Side-chain swaps in an antibody Fv against CbiX

The target was the cobalamin biosynthesis protein CbiX from an unclassified Candidatus Omnitrophota, possibly a single domain of it: MKHFLVVSHGSRSPKTKQEMTALVAKLKEKVRSGQVSYAFLEIESPSIPQAVDNSVKEGAAEIVLVLNFLNPGRHVDEDVPRIVQEAQKKYPKVSFRITQPVGQHSKIVDLFLDMM

The starting Fv had these heavy and light chains: VH: QVQLQQSDAELVKPGASVKISCKASGYTFTDYKIHWAKQKPEQGLEWIGYIEPVKGDTKYNEKFKGKATLTADKSSSTAYMQLNSLTSEDSAVYFCKRGRIDHWGQGTTLTVSS VL: DIQMTQSPASLSVSVGETVTITCRASENIKFPLAWYQQKQGKSPQLLVYAADQLEDGVPSRFSGSGSGTQYSLKINSLQSEDFGSYYCQHLKDLPLTFGGGTRLEIK

Backbone model:
Amino acid sequence: MKHFLVVSHGSRSPKTKQEMTALVAKLKEKVRSGQVSYAFLEIESPSIPQAVDNSVKEGAAEIVLVLNFLNPGRHVDEDVPRIVQEAQKKYPKVSFRITQPVGQHSKIVDLFLDMM
Amino acid sequence: QVQLQQSDAELVKPGASVKISCKASGYTFTDYKIHWAKQKPEQGLEWIGYIEPVKGDTKYNEKFKGKATLTADKSSSTAYMQLNSLTSEDSAVYFCKRGRIDHWGQGTTLTVSS
Amino acid sequence: DIQMTQSPASLSVSVGETVTITCRASENIKFPLAWYQQKQGKSPQLLVYAADQLEDGVPSRFSGSGSGTQYSLKINSLQSEDFGSYYCQHLKDLPLTFGGGTRLEIK
Repeated sequence: MKHFLVVSHGSRSPKTKQEMTALVAKLKEKVRSGQVSYAFLEIESPSIPQAVDNSVKEGAAEIVLVLNFLNPGRHVDEDVPRIVQEAQKKYPKVSFRITQPVGQHSKIVDLFLDMM
Repeated sequence: QVQLQQSDAELVKPGASVKISCKASGYTFTDYKIHWAKQKPEQGLEWIGYIEPVKGDTKYNEKFKGKATLTADKSSSTAYMQLNSLTSEDSAVYFCKRGRIDHWGQGTTLTVSS
Repeated sequence: DIQMTQSPASLSVSVGETVTITCRASENIKFPLAWYQQKQGKSPQLLVYAADQLEDGVPSRFSGSGSGTQYSLKINSLQSEDFGSYYCQHLKDLPLTFGGGTRLEIK
């Protein structure tokens, strides 16, 4: 079974988790196969390791980290991969994949134009 | 603390219906499916099905299709299982659980007696 | 449906002994398999998930192993609190079927 973890930085604002809960709810309505949940890199729960553990408990054989970041950077290039490397050691049988940040997707320009 | 608090034991007559509740606390209710299981002393555990609380989507073990109806109320963080057309074969302990294997409710004993 | 054949159905053993309980799946389930402990009158409690991952708070004398169709739960140096019933459950496909259970009794 494939699980999608939408990853955000996390913040001290409760609005951040509310927005992620809403985004994941919309994604669940549209995904035909697999499960969708969220995780935070810092500050808020669940952390990425916690969300991975929960996905494995739900029977995940493949976990896809969907990076809800606009730009590459230390988090994208170093922090998330390091966390996933540790998760891979814990769960050798699970397949992990990390997407590009959503800001690097080819449709990002269309999104900005729609908001302008 | 994650908790699933189930409604009290029920004693009912054959042919009746019953609705068992499962109130969740200590986590974001909409983040997890709620699963249900049946346990009879001589027959072990059976998976009944789940409800996904965001959309209200359900999946049932074929054995329980038509017998059980799963619902959820997001505003009260409560899942429900209704069992219809009760017979003595429905006498069992029923559990709700968060997700496929995580935290179990305390169980609700259903006794169907003529 | 995937059927889980659990054995033995019961065991009578002494404190300090090592116990192995097995589950065989009717088809390959890869590794999403859970083990539960249930004391009389209580809810099942998770011991092991993903075949070999010990749940937090579970004593290290419990261990799970297996892959494909063959899975085992091992209890080293049995303690008095370990007596009760044990169940496996596969999590590969719906329905999520359980093994028939193993009742572990003090000799």

Heavy-chain residues are prefixed H: and light-chain residues L:, unprefixed residues belong to the target, and numbering runs sequentially along each chain. All structures and outcomes here are predictions, unsupported by any affinity measurement.

The site centred on a helix carrying Asn54, Val56, Lys57 and Glu58, approached by both chains. To one side, the heavy chain reached Tyr38 on a strand and Lys28 on another helix. To the other, the light chain covered loops bearing Gly59, Ala61, Tyr91 and Lys93. Each mutant was built on, and compared with, the working design, meaning the best one so far.

Mutant 1. Combining H:D31K, H:Y32G and L:F31V was expected to reduce affinity. In CDR-H1, H:Asp31 had hydrogen-bonded to Tyr38 and H:Tyr32 to Asn54; the lysine only grazed Tyr38, and the glycine held no lasting contact. In CDR-L1, L:Phe31 had covered Ala61, Lys93 and Val94, whereas valine reached only Lys93. Any of these losses could have mattered, and the starting design stayed.

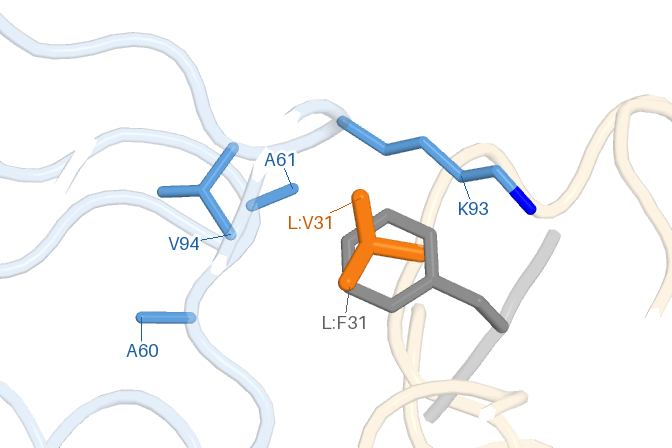
L:F31V beside Ala61, Lys93 and Val94, with the old side chain gray, the new one orange and target residues blue. Throughout, dashed lines are the polar contacts of just the one model drawn; the text counts only contacts that most of the models share.

Mutant 2. H:Y32N, H:I101F and L:Y49T together were expected to reduce affinity sharply. The original residues had all gripped the central helix: H:Tyr32 at Asn54, H:Ile101 of CDR-H3 at Lys57, and framework residue L:Tyr49 at Val56 and Lys57. The mutant could not be placed reliably, and no single swap could be blamed.

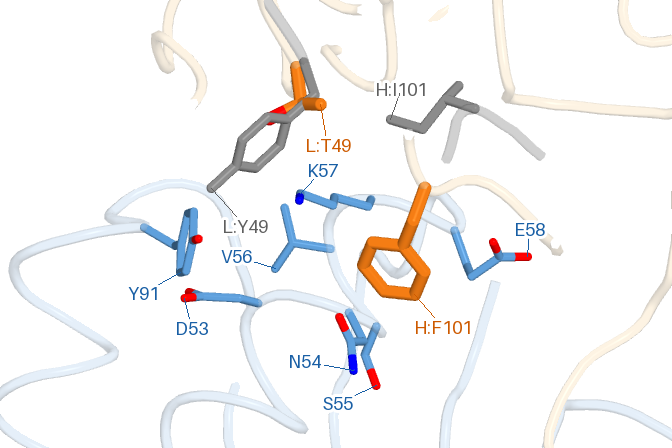
L:Y49T and H:I101F laid onto the earlier pose, near Val56, Lys57 and Tyr91.

Mutant 3. L:Y49L alone was expected to reduce affinity greatly. The tyrosine had rested against Val56, Lys57 and Tyr91 while hydrogen-bonding to Tyr91. With leucine, no dependable binding arrangement emerged. Hydrophobicity alone was apparently insufficient, suggesting a need for the broad ring, its hydroxyl or both.

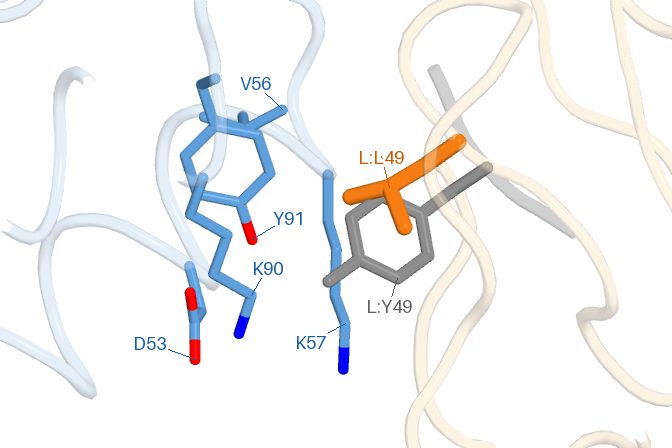
L:Y49L among Val56, Lys57 and Tyr91.

Mutant 4. With H:I101Y, a steep fall in affinity was expected. Isoleucine had leaned on Lys57, but the tyrosine mutant's position on the target was uncertain. A large ring may not have fitted so close to the helix.

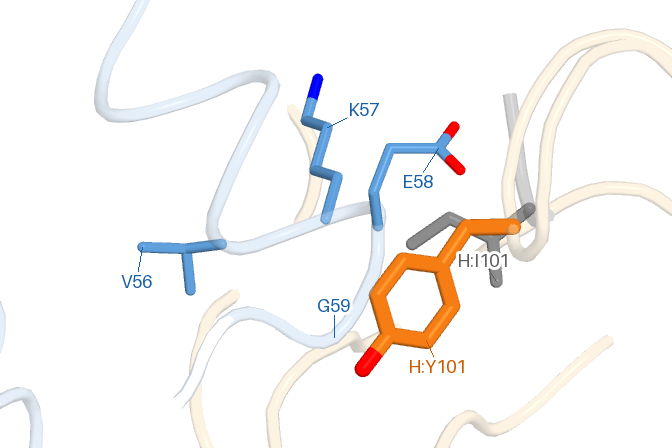
H:I101Y near Lys57 and Glu58.

Mutant 5. L:K30N was expected to leave affinity about unchanged. Neither lysine nor asparagine at this CDR-L1 position kept in touch with the target, so the lost charge probably mattered little. The starting design remained the working design.

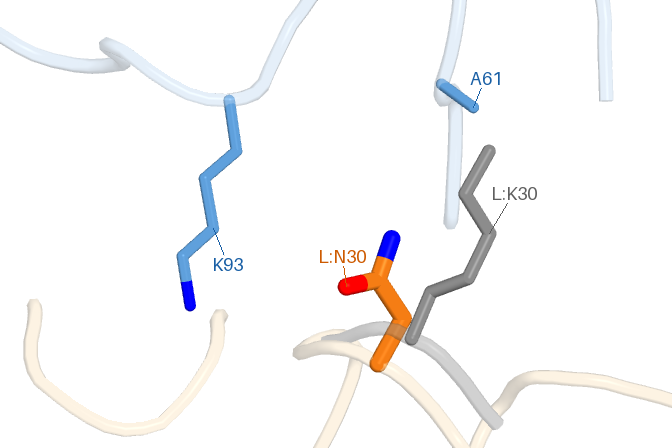
L:K30N near Ala61 and Lys93.

Mutant 6. L:P32L, also in CDR-L1, was expected to enhance affinity. Both residues lay against Gly59, so the contacts did not explain the gain. Glycine leaves its backbone exposed, and a longer side chain may have covered it better; removing proline could also have relaxed the binder's loop. This became the working design.

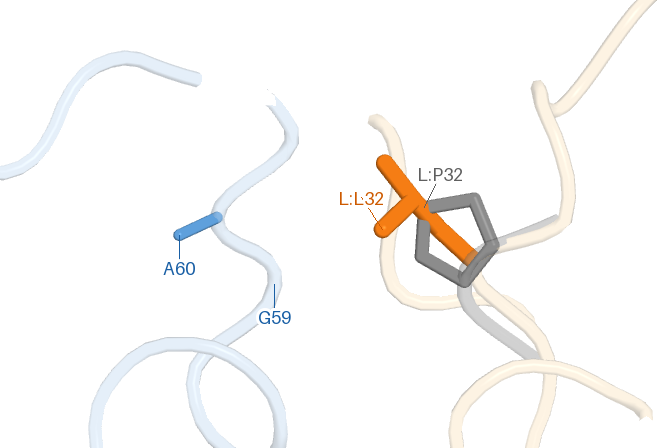
L:P32L beside Gly59 and Ala60.

Mutant 7. For H:D31Y, little change in affinity was expected. Aspartate had touched and hydrogen-bonded to Tyr38. Tyrosine spread across Ser37, Tyr38 and Pro46 and bonded to the Tyr38 backbone. The wider footprint brought no clear advantage, and the swap was set aside.

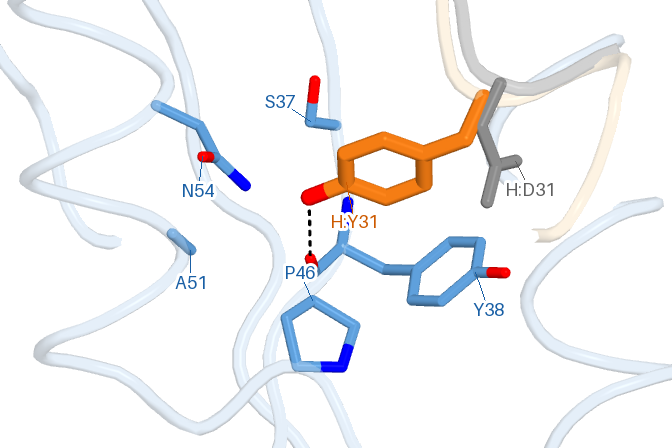
H:D31Y beside Ser37, Tyr38 and Pro46.

Mutant 8. The trio H:Y32R, H:G99L and H:I101F was expected to reduce affinity severely. It replaced a hydrogen-bond partner of Asn54, a CDR-H3 glycine skimming Glu58, and the isoleucine on Lys57. No trustworthy complex resulted. Crowding along the helix was plausible, though the three effects were inseparable.

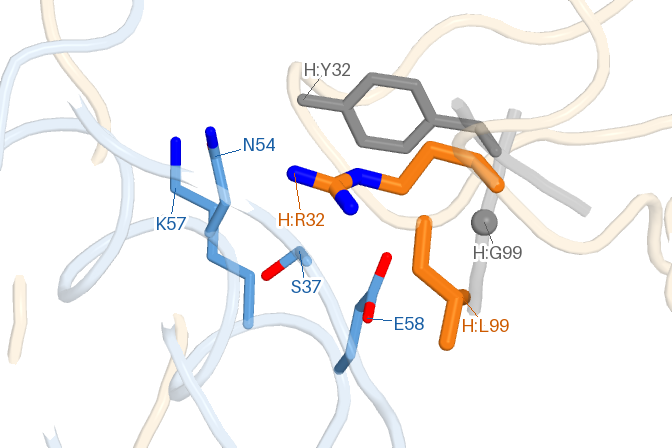
H:Y32R and H:G99L near Asn54, Lys57 and Glu58.

Mutant 9. H:I101D was expected to reduce affinity by a wide margin. Aspartate might seem a natural partner for Lys57, but here it hardly reached the lysine that isoleucine had lain against. Neighbouring H:Arg100 also lost the hydrogen bond from its backbone to Glu58. In this setting, the swap seemingly surrendered packing without earning a salt bridge.

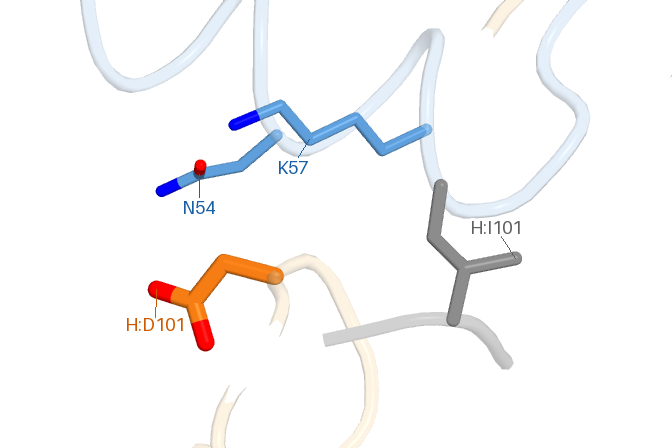
H:I101D near Asn54 and Lys57, with the old binder laid onto the new pose.

Mutant 10. Together, L:K30E, L:L32F and L:Q53F were expected to reduce affinity heavily. L:Glu30 stayed clear of the target, and L:Phe32 extended its coverage from Gly59 to Ala60 and Ala61. In CDR-L2, L:Phe53 kept the glutamine's packing on Lys90 and Tyr91 but lost its hydrogen bond to the Lys90 backbone. These modest changes did not readily explain so large a drop.

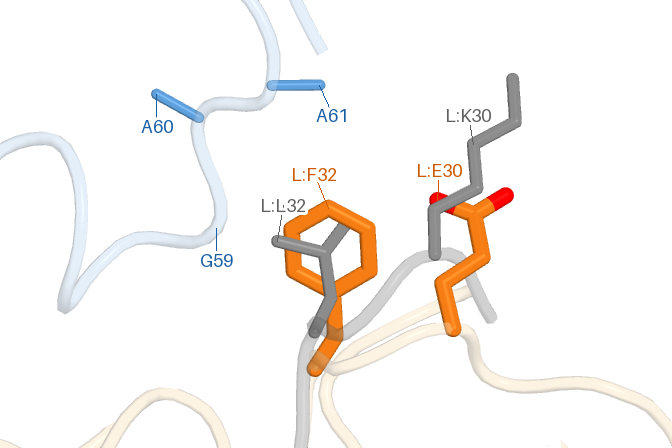
L:L32F and L:K30E near Gly59, Ala60 and Ala61.

Mutant 11. Affinity was expected to hold roughly steady with H:R100K in CDR-H3. Lysine preserved the arginine's charge, packing and hydrogen bonds at Glu58, giving up only a contact with Met1. That contact appeared dispensable, and the working design stood.

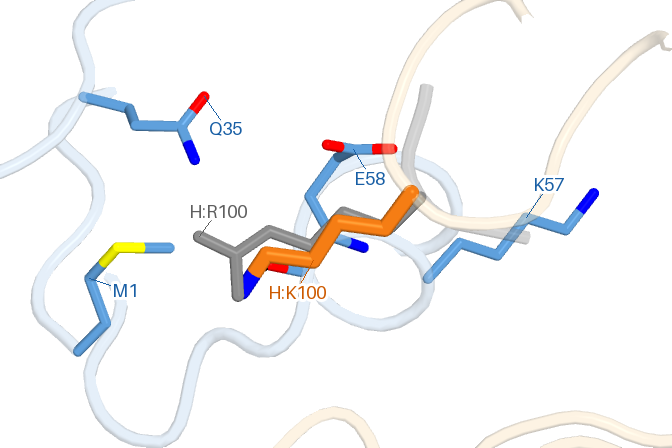
H:R100K near Met1 and Glu58.

Mutant 12. H:R100G was expected to enhance affinity. The side chain's contacts with Met1 and Glu58 vanished, but the binder's backbone still hydrogen-bonded to Glu58. Elsewhere, L:Leu46 met Lys57, L:Leu91 met Glu58 and the H:Asp31 backbone bonded to Lys28, while H:Tyr32 lost its bond to Asn54 and H:Ile101 eased off Lys57. Removing bulk may have let the Fv settle differently around the helix. The swap joined the working design.

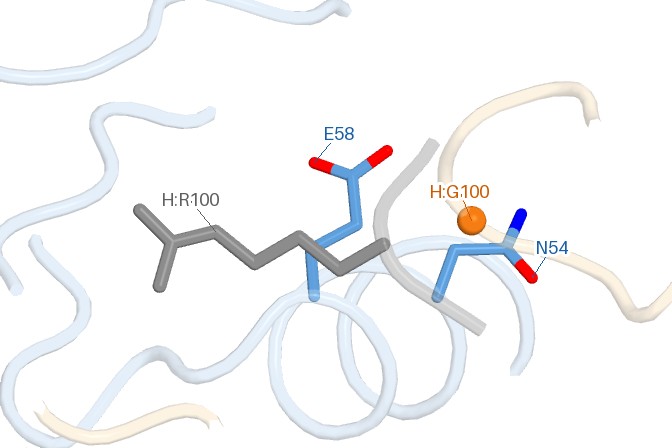
H:R100G near Asn54 and Glu58, with the old binder laid onto the new pose.

Mutant 13. With H:K55T in CDR-H2, enhanced affinity was expected. Lysine had touched Glu29, while threonine just brushed Ala25 and Lys28. CDR-H1 changed partners too: its backbone bonds to Lys28 disappeared, H:Thr28 and H:Asp31 bonded to Ser45, and H:Asp31 formed a salt bridge with Lys17. A short, neutral residue perhaps sat more easily beside the positive Lys28. The swap was carried forward.

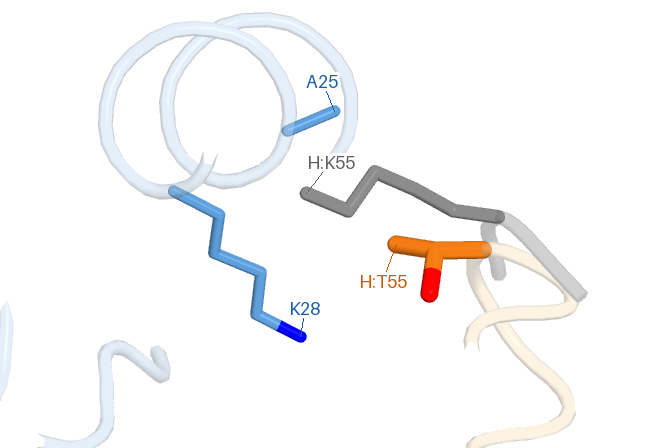
H:K55T beside Ala25 and Lys28, with the old binder laid onto the new pose.

Mutant 14. L:L32R was expected to make little difference to affinity. Arginine lay against Gly59 and Ala61, as leucine had by this stage, presumably using its hydrocarbon stem. Its charge found no partner, and leucine stayed.

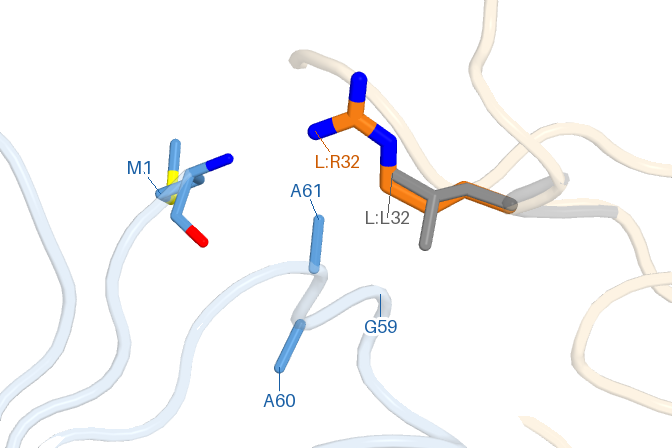
L:L32R beside Gly59 and Ala61.

Mutant 15. The combination of H:D31Y, H:I101D and L:Q53V was expected to enhance affinity. H:Tyr31 traded the aspartate's bonds with Lys17, Tyr38 and Ser45 for packing on Tyr38 and Phe40 and a hydrogen bond to Glu44. Where isoleucine had only skimmed Lys57, H:Asp101 formed a salt bridge, and its backbone bonded to Asn54. L:Val53 kept contact with Tyr91 without the glutamine's bond to Lys90, and H:Lys33 gained a salt bridge with Glu58. The contrast with mutant 9 suggested that context mattered, perhaps because H:Gly100 let the aspartate reach Lys57. No swap could be credited individually, and all three entered the working design.

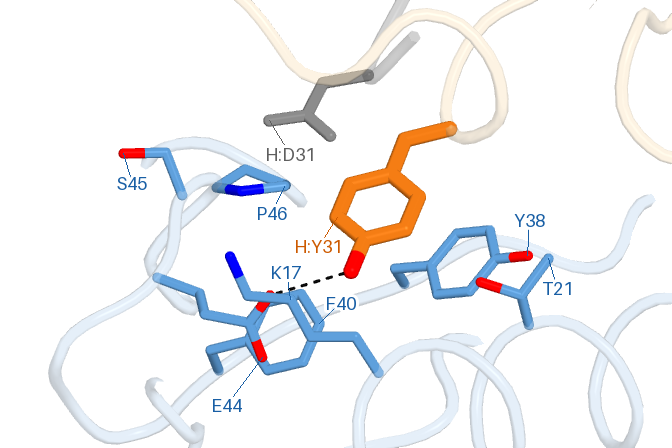
H:D31Y near Tyr38, Phe40 and Glu44.

Mutant 16. No appreciable shift in affinity was expected from L:L32I. Isoleucine covered Gly59 just as leucine had, suggesting that the branch point was unimportant. Leucine was retained.

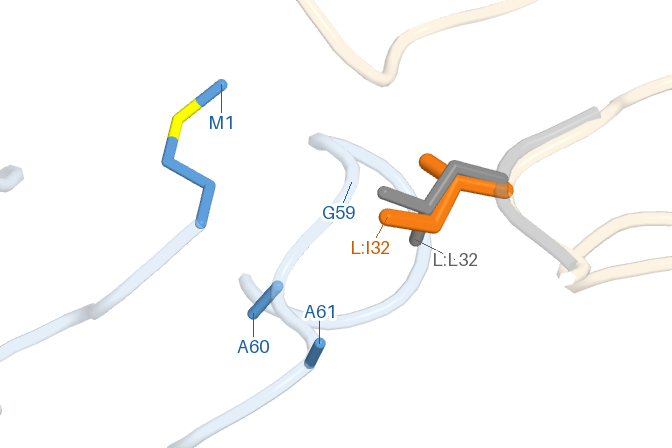
L:L32I beside Gly59 and Ala60.

Mutant 17. H:T55Y was expected to reduce affinity. Threonine by now nestled against Ala25 and Lys28, whereas tyrosine touched only Ala25. H:Glu52 lost its packing on Lys28, and H:Tyr31 shifted from Phe40 and Glu44 towards Pro46. Like the original lysine, the ring may have been too large for this helix face, and threonine stayed.

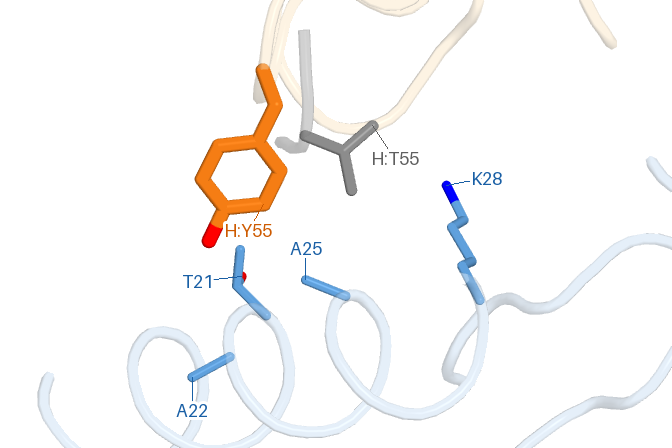
H:T55Y near Ala25 and Lys28.

The best design was mutant 15, carrying H:D31Y, H:K55T, H:R100G, H:I101D, L:P32L and L:Q53V. Its interface was confidently modelled, and its predicted affinity was far above that of the start: VH: QVQLQQSDAELVKPGASVKISCKASGYTFTYYKIHWAKQKPEQGLEWIGYIEPVTGDTKYNEKFKGKATLTADKSSSTAYMQLNSLTSEDSAVYFCKRGGDDHWGQGTTLTVSS VL: DIQMTQSPASLSVSVGETVTITCRASENIKFLLAWYQQKQGKSPQLLVYAADVLEDGVPSRFSGSGSGTQYSLKINSLQSEDFGSYYCQHLKDLPLTFGGGTRLEIK

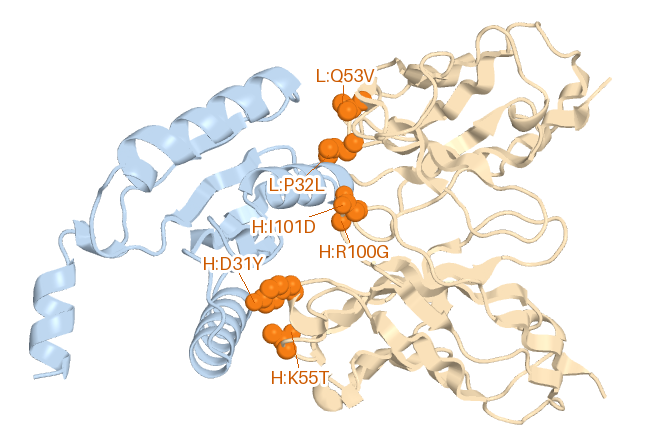
The final complex, with the target pale blue, the binder pale orange and side chains that differ from the start as orange spheres.

The predictions favored a binder that surrounded Lys57 and Glu58. L:Tyr49 lay against Val56, Lys57 and Tyr91, and leucine could not replace it. Glycine at H:100 supplied a backbone bond to Glu58 without bulk. Complementary charges ringed the final interface: H:Asp101 and L:Glu55 at Lys57, H:Lys33 at Glu58, H:Glu52 at Lys28 and L:Asp52 at Lys93, although the last four were never varied.

Towards the edges, the predictions favored small, neutral threonine at H:55 and leucine, isoleucine or arginine over Gly59 at L:32. Rings at L:31 and H:31 covered the Ala61 and Tyr38 patches, though neither was shown to help on its own. The predictions argued against aromatic residues at H:101, long or bulky ones at H:55, and proline at L:32. They favored aspartate at H:101 only in combination, in a design where it could reach Lys57.